Antibody mutations against NIF3 1

The target was the bacterial protein NIF3 1: MYKLNFFVPLEDKESVKEALFSIGVGRYEKYESCSFETLGAGQFKPIKDANPYIGKVNKLEKVQEYKVEMICSDELIKEAIKVLKESHPYEEVAYEVFKMEEF

The starting Fv, with its heavy (HC) and light (LC) chains numbered sequentially, was: VH: EVQLVQSGAEVKKPGDSLKISCKGSGYTFTSSYIGWVRQKPGKGLEWMGIITPLISYTRYSPSSLGQVSISVDKSISTAYLQWSSLKASDTAMYYCARRLVGEDVPESERNKWYWGQGTLVTVSS VL: QSVLTQPPSVSAAPGQKVTISCSGSNSNIGLAEVSWYQQLPETAPKLLIYETNKRPSGIPDRFSGSKSGTSATLGITGLQTGDEADYYCGTFDISSETRVFGTGTKVTVL

Predicted starting complex, target first:
Amino acid sequence: MYKLNFFVPLEDKESVKEALFSIGVGRYEKYESCSFETLGAGQFKPIKDANPYIGKVNKLEKVQEYKVEMICSDELIKEAIKVLKESHPYEEVAYEVFKMEEF
Amino acid sequence: EVQLVQSGAEVKKPGDSLKISCKGSGYTFTSSYIGWVRQKPGKGLEWMGIITPLISYTRYSPSSLGQVSISVDKSISTAYLQWSSLKASDTAMYYCARRLVGEDVPESERNKWYWGQGTLVTVSS
Amino acid sequence: QSVLTQPPSVSAAPGQKVTISCSGSNSNIGLAEVSWYQQLPETAPKLLIYETNKRPSGIPDRFSGSKSGTSATLGITGLQTGDEADYYCGTFDISSETRVFGTGTKVTVL
Repeated sequence: MYKLNFFVPLEDKESVKEALFSIGVGRYEKYESCSFETLGAGQFKPIKDANPYIGKVNKLEKVQEYKVEMICSDELIKEAIKVLKESHPYEEVAYEVFKMEEF
Repeated sequence: EVQLVQSGAEVKKPGDSLKISCKGSGYTFTSSYIGWVRQKPGKGLEWMGIITPLISYTRYSPSSLGQVSISVDKSISTAYLQWSSLKASDTAMYYCARRLVGEDVPESERNKWYWGQGTLVTVSS
Repeated sequence: QSVLTQPPSVSAAPGQKVTISCSGSNSNIGLAEVSWYQQLPETAPKLLIYETNKRPSGIPDRFSGSKSGTSATLGITGLQTGDEADYYCGTFDISSETRVFGTGTKVTVL
């Protein structure tokens, strides 16, 4: 069992969540569509990026976004990451995967 | 070369059903959201709802929930707005709009809504 | 349901500056980026400003956007007769999980 965390803009949150739920992420026993989310402020500074908007390199960016947390089965984690990338608005997606211990 | 082409103007009576369309071209249809916006005569813009074509996931504004249906046909890159029973108060201009999403979308194209030309719907007795 | 409040109209002479306010709440403008749309007579809305202060290609720099707290502002400098249109702000509202628009402002060039 894995814990999948990802960061998503406000407007895109529900669509990305639904994409993951639709393949079975967030299922636990008799419940589906399970998630937890926290509104917060993300930040980053692009470096060595020569994209068409040249003025963005070395400029600190701050964004309002959600951290979304879901549980994911071992069988689904690779497909979940693929679905996350396909549905997410950003070219590079911020996410984390943790192996959950059982006691 | 991105185009959203909407179906032609409609003149209907109260109680009629109606389905209007919005065909997207010049981009990957499933790498987008499609939204619908209503503008009643002499009034402002009102967001009606949004669909994620990739997974056919629809969300409605509170004023549109239960009043209209949003759908897609991915095979022909077309979104729809549909009424089962029109009212005179449904007389309005209806716009579709799209915003690109997904890993293949350049940073310069994110968070930009591109609009169709509009479909005028007139409902009168 | 949430609506963003704009003045019904503003007017100025050619070459002057106008500003259009857009008043919202902590569930929308206070958290989300703001967009602005120009609607010329008998036309579809056109994106003028996105992400609060960014201009799409082809929009001249005399159009500017900003926000502070729960309010956003569109500025138009060097006012031209071709700027006579309706202007709408738009943003995402987290309490309703939907986009919302402002009430609209008619700009008249005297």

Every structure and outcome described here was computed, and none was measured.

Round 1 put phenylalanine in place of HC Tyr57 and proline in place of HC Glu103, and was superior by the score. In CDR-H2, HC Phe57 lay against the target's helical Glu14, Ser15 and Glu18 as tyrosine had, suggesting that the ring sufficed. In CDR-H3, HC Pro103 gave up packing on target Lys85 and only grazed that region. Removing an acid near target Glu86 and Glu91 may have helped. This design became the parent.

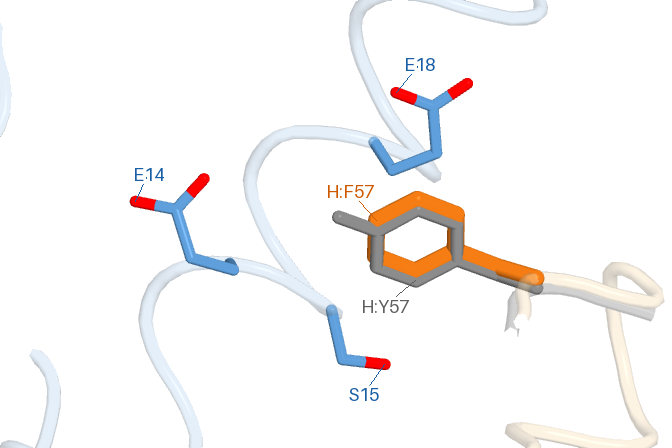
Phenylalanine in place of HC Tyr57 beside target Glu14, Ser15 and Glu18, with the old side chain gray, the new one orange and target residues blue. Here and below, any dashes link polar atoms that lie close in one sampled model; the text follows the consensus of the predictions, so the two can differ.

Round 2, with lysine in place of HC Ser31, arginine in place of LC Glu33 and valine in place of LC Ile94, was predicted to be roughly neutral. HC Lys31, like serine, found no lasting partner, and LC Arg33 merely brushed target Ile54 and Val63. LC Val94 preserved the hydrophobic contact with target Leu10. The parent was kept.

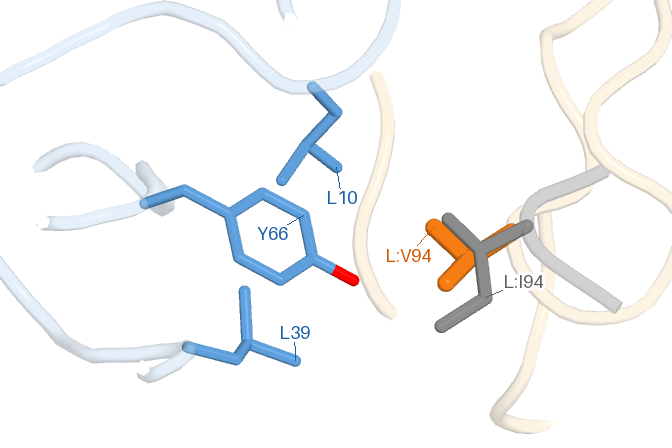
Valine in place of LC Ile94, with target Leu10, Leu39 and Tyr66.

Round 3 introduced isoleucine in place of HC Arg99 and alanine in place of HC Pro103, and the design was less likely to bind, by the model. The CDR-H3 arginine had formed salt bridges with target Glu11 and Asp12, which isoleucine could not replace. HC Ala103 remained as peripheral as proline, so the lost charge seemed the likelier cause. Neither mutation was retained.

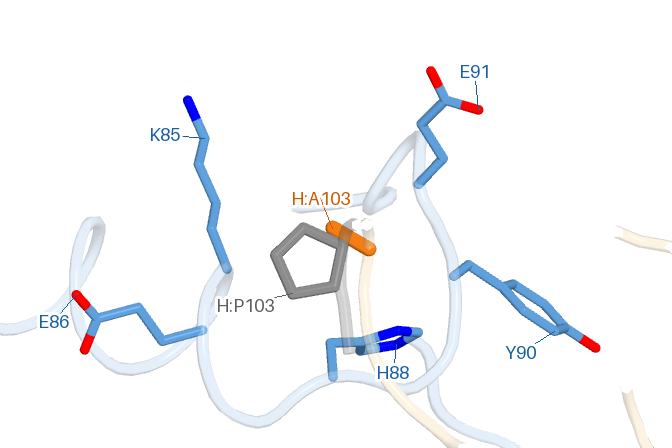
Alanine in place of HC Pro103, with target Lys85, Glu86, His88, Tyr90 and Glu91.

In round 4, aspartate in place of HC Thr52, phenylalanine in place of HC Val101 and lysine in place of HC Arg110 were inferior by the score. HC Asp52 still hydrogen-bonded to target Ser15, but brought negative charge to an acidic helix. HC Phe101 added target Ser87 to valine's Pro89 contact. HC Lys110 kept the hydrogen bond to the target Pro89 backbone but lost arginine's packing on Pro89 and Tyr90. The parent stood.

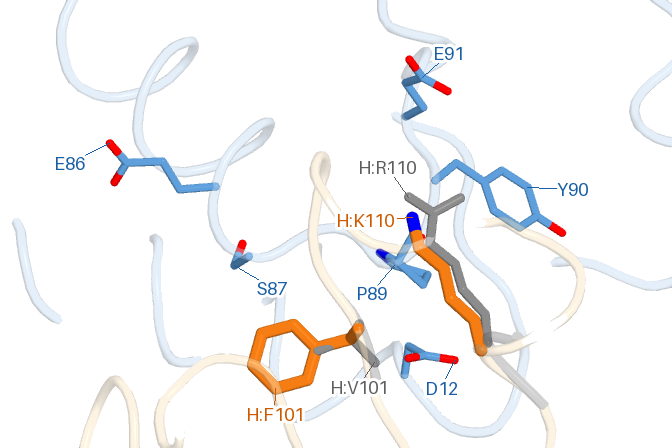
Lysine in place of HC Arg110 and phenylalanine in place of HC Val101, with target Asp12, Glu86, Ser87, Pro89, Tyr90 and Glu91.

Round 5 combined lysine in place of HC Ser31 with phenylalanine in place of both HC Val101 and HC Arg110, and was predicted to be beneficial. HC Lys31 now hydrogen-bonded to the target Glu86 backbone, and HC Phe101 rested on target Pro89. HC Phe110 lost arginine's hydrogen bond but stayed against target Tyr90. Aromatic rings plausibly suited this proline and tyrosine loop, although no mutation was isolated. All three entered the new parent.

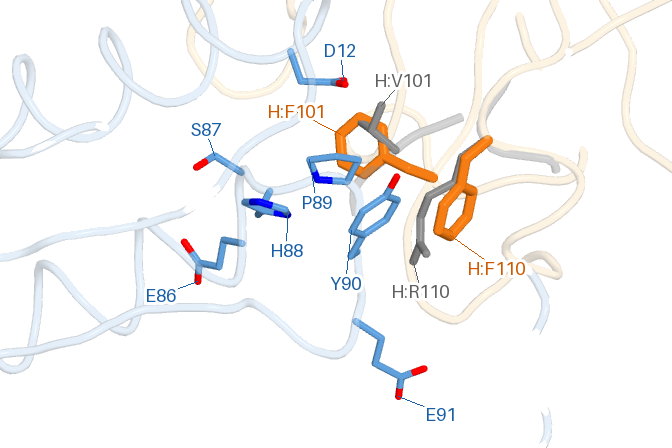
Phenylalanine in place of HC Arg110 and HC Val101, with target Asp12, Glu86, Ser87, Pro89 and Tyr90.

Round 6 placed proline at HC Leu54 and tryptophan in place of HC Phe110, giving a design less likely to bind, by the model. HC Pro54 lost leucine's contact with target Ser87, and the HC Lys31 hydrogen bond disappeared. HC Trp110 reached target Tyr53 as well as Tyr90. Proline may have strained CDR-H2, but the contacts did not settle the cause. Both mutations were dropped.

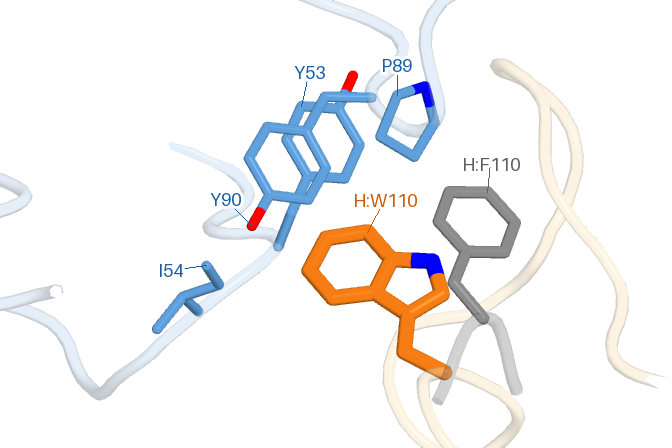
Tryptophan in place of HC Phe110, with target Tyr53, Ile54, Pro89 and Tyr90.

Round 7 used tyrosine in place of HC Leu54, threonine in place of HC Arg99, methionine in place of HC Phe110 and threonine in place of LC Ala32. It was predicted to be strongly deleterious. HC Tyr54 gained a hydrogen bond to target Glu86, and LC Thr32 settled against target Leu10. However, the antibody shifted, HC Met110 left target Tyr90, and target Asp12 lost both its salt bridge and its bond to HC Tyr33. These losses probably outweighed the gains, and the parent remained.

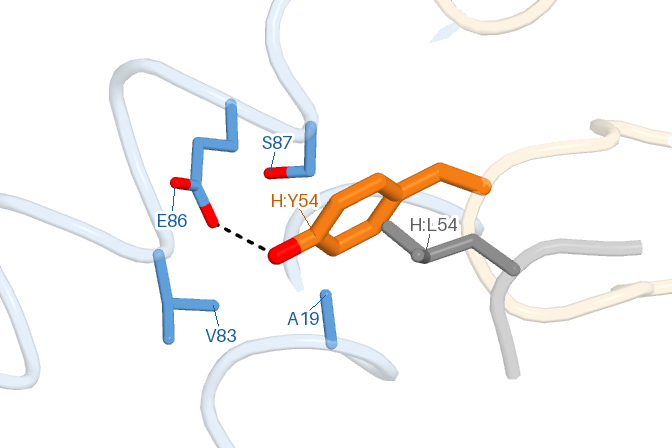
Tyrosine in place of HC Leu54, with target Ala19, Val83, Glu86 and Ser87.

Round 8, glycine in place of HC Phe101 with valine in place of LC Phe92, was far inferior by the score. HC Gly101 hardly reached target Pro89. In CDR-L3, LC Val92 held target Glu11 but no longer covered Leu10. The binding pose moved, perhaps because two hydrophobic supports had shrunk together. The parent was unchanged.

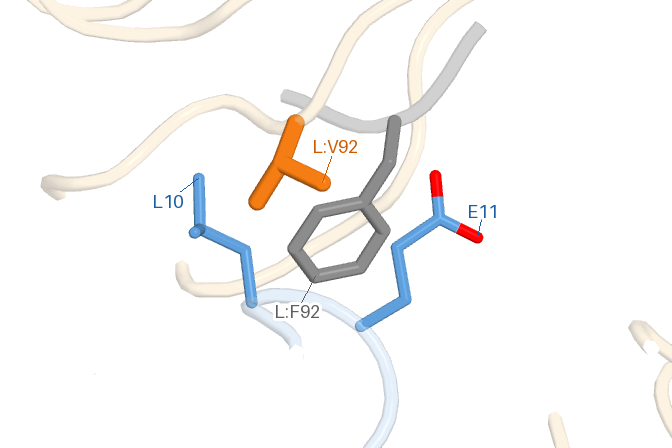
Valine in place of LC Phe92, with target Leu10 and Glu11.

In round 9, valine in place of HC Ile55 and leucine in place of LC Ile94 were predicted to be deleterious. The shorter HC Val55 kept target Ala19 but lost Glu18, while LC Leu94 exchanged target Leu10 for Tyr66. Side-chain shape apparently mattered even among similar hydrophobic residues. Neither was carried forward.

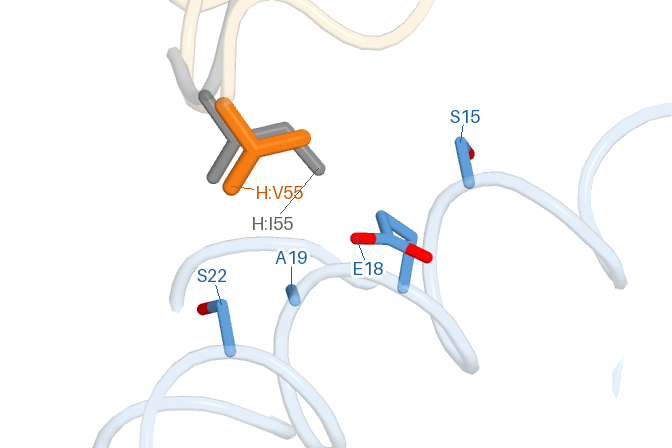
Valine in place of HC Ile55, with target Ser15, Glu18, Ala19 and Ser22.

Round 10 brought arginine in place of HC Ile55 and glutamate in place of HC Arg99, and was much less likely to bind, by the model. HC Arg55 left target Glu18, reaching Val83 and hydrogen-bonding to Ser22. HC Glu99 lost the salt bridge to target Asp12 and sat near Glu11, where repulsion was likely. The antibody moved, and HC Tyr33 and HC Thr52 released target Ser15. The parent was retained.

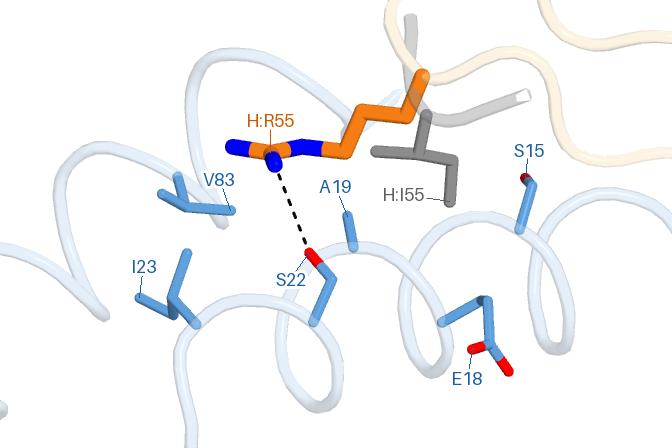
Arginine in place of HC Ile55, with target Ser15, Glu18, Ala19, Ser22 and Val83.

Round 11 tested arginine in place of HC Tyr33, threonine in place of HC Leu54, isoleucine in place of HC Ser108 and asparagine in place of HC Phe110. The result was inferior by the score. In CDR-H1, HC Arg33 replaced tyrosine's hydrogen bond to target Asp12 with a salt bridge and bonded to Ser15, which HC Thr52 released. HC Thr54 and HC Ile108 made no lasting contact. HC Asn110 met target Tyr53 and the Pro89 backbone but left Tyr90, possibly a poor exchange. None was adopted.

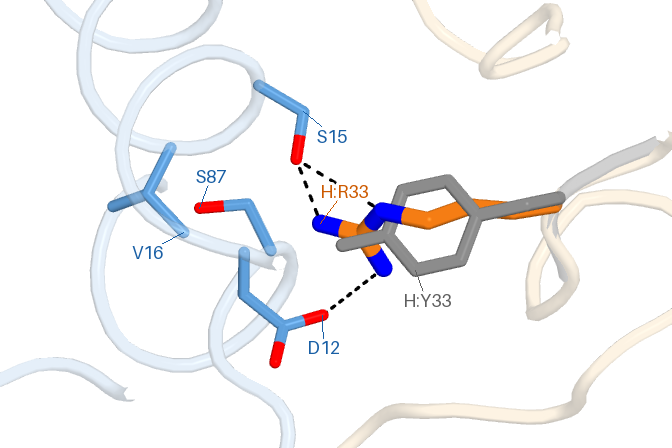
Arginine in place of HC Tyr33, with target Asp12, Ser15, Val16 and Ser87.

With arginine in place of HC Trp113 and glutamine in place of LC Phe92, round 12 was predicted to be strongly deleterious. HC Arg113 formed a salt bridge with target Glu11, which tryptophan had only skimmed. LC Gln92 retained little of the ring's contact with target Leu10 and Glu11. Added charge pairing apparently could not make up for the missing aromatics, and the parent stayed.

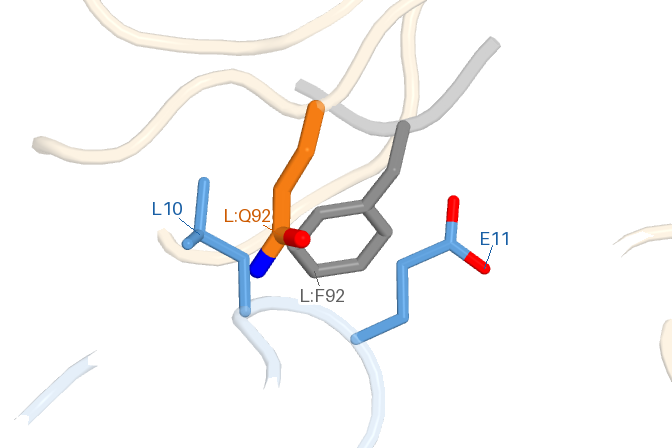
Glutamine in place of LC Phe92, with target Leu10 and Glu11.

Round 13 had asparagine in place of HC Arg59, histidine in place of HC Phe101 and glycine in place of HC Trp113, and was far inferior by the score. HC His101 still lay on target Pro89, and the other two positions lost only faint contacts, yet the pose changed. The contacts explained little, though HC Trp113 may have supported the shape of CDR-H3. These mutations were discarded.

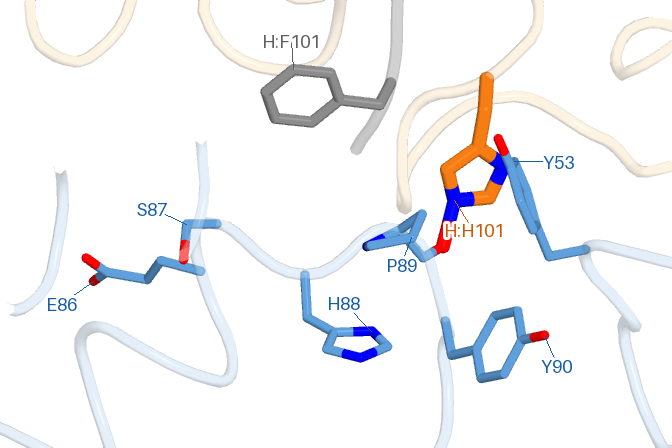
Histidine in place of HC Phe101, with target Tyr53, Ser87, His88, Pro89 and Tyr90.

Round 14 set alanine in place of HC Tyr33, tryptophan in place of both HC Arg99 and HC Phe101, and methionine in place of LC Phe92. By the model, it was much less likely to bind. HC Ala33 and HC Trp99 gave up the polar bonds to target Asp12, HC Trp101 moved from target Pro89 to Ile54, and LC Met92 kept only target Leu10. The antibody repositioned, probably because its hold on the acidic helix had loosened. The parent stood.

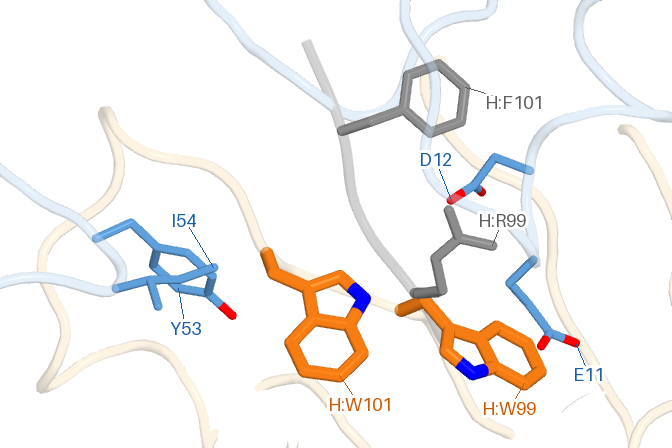
Tryptophan in place of HC Phe101 and HC Arg99, with target Glu11, Asp12, Tyr53 and Ile54, and the old binder overlaid on the new pose.

Round 15 introduced glycine in place of HC Leu54, aspartate in place of HC Ser108, methionine in place of HC Asn111 and arginine in place of LC Glu33, and was predicted to be beneficial. Unlike asparagine, HC Met111 packed against target Pro89. HC Phe101 moved to target Glu86 and Ser87, and HC Gly102 gained a backbone hydrogen bond with target His88, while HC Lys31 lost its bond. HC Gly54 and HC Asp108 had no stable contacts, and LC Arg33 only glancing ones. Fuller coverage of the target loop may explain the gain, but the mutations were not separated. All four were kept.

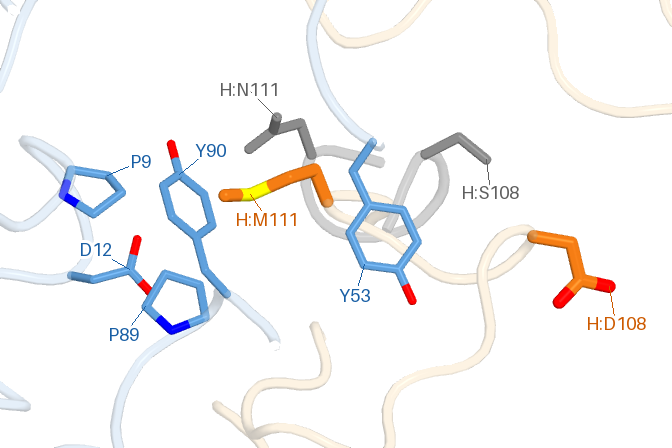
Methionine in place of HC Asn111 and aspartate in place of HC Ser108, with target Pro9, Asp12, Tyr53, Pro89 and Tyr90.

That design was the best overall, far superior to the start by the score and with a confidently predicted interface: VH: EVQLVQSGAEVKKPGDSLKISCKGSGYTFTKSYIGWVRQKPGKGLEWMGIITPGISFTRYSPSSLGQVSISVDKSISTAYLQWSSLKASDTAMYYCARRLFGPDVPEDEFMKWYWGQGTLVTVSS VL: QSVLTQPPSVSAAPGQKVTISCSGSNSNIGLARVSWYQQLPETAPKLLIYETNKRPSGIPDRFSGSKSGTSATLGITGLQTGDEADYYCGTFDISSETRVFGTGTKVTVL

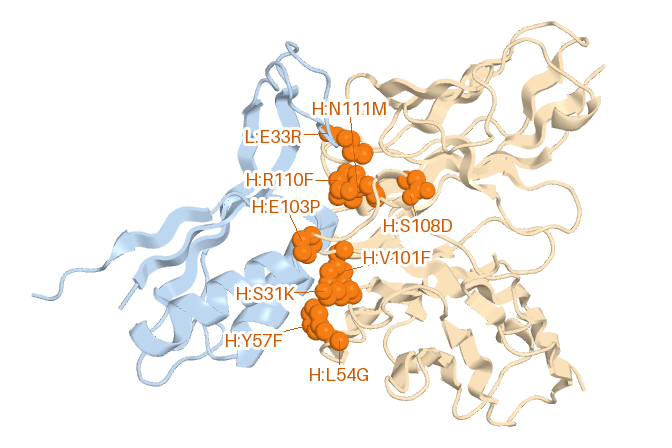
The final complex, with the target pale blue, the binder pale orange and side chains differing from the start as orange spheres.

On the target's acidic helix, the predictions favored positive charge and hydrogen bonding: HC Arg99 and HC Tyr33 at Asp12, HC Thr52 at Ser15, and LC Arg99 at Glu11. They also favored hydrophobic cover, with LC Phe92 and a branched LC Ile94 or valine on target Leu10, HC Phe57 along target Glu14 to Glu18, and HC Ile55 on target Ala19. Around target Glu86 to Tyr90 and Tyr53, they preferred HC Phe101, HC Phe110 and HC Met111, alongside the HC Gly102 backbone bond.

Every design that replaced HC Arg99, HC Tyr33, HC Ile55, HC Trp113 or LC Phe92 scored lower, although always with other mutations present. The predictions argued against adding acids beside the helix or giving up aromatic packing for extra polar contacts.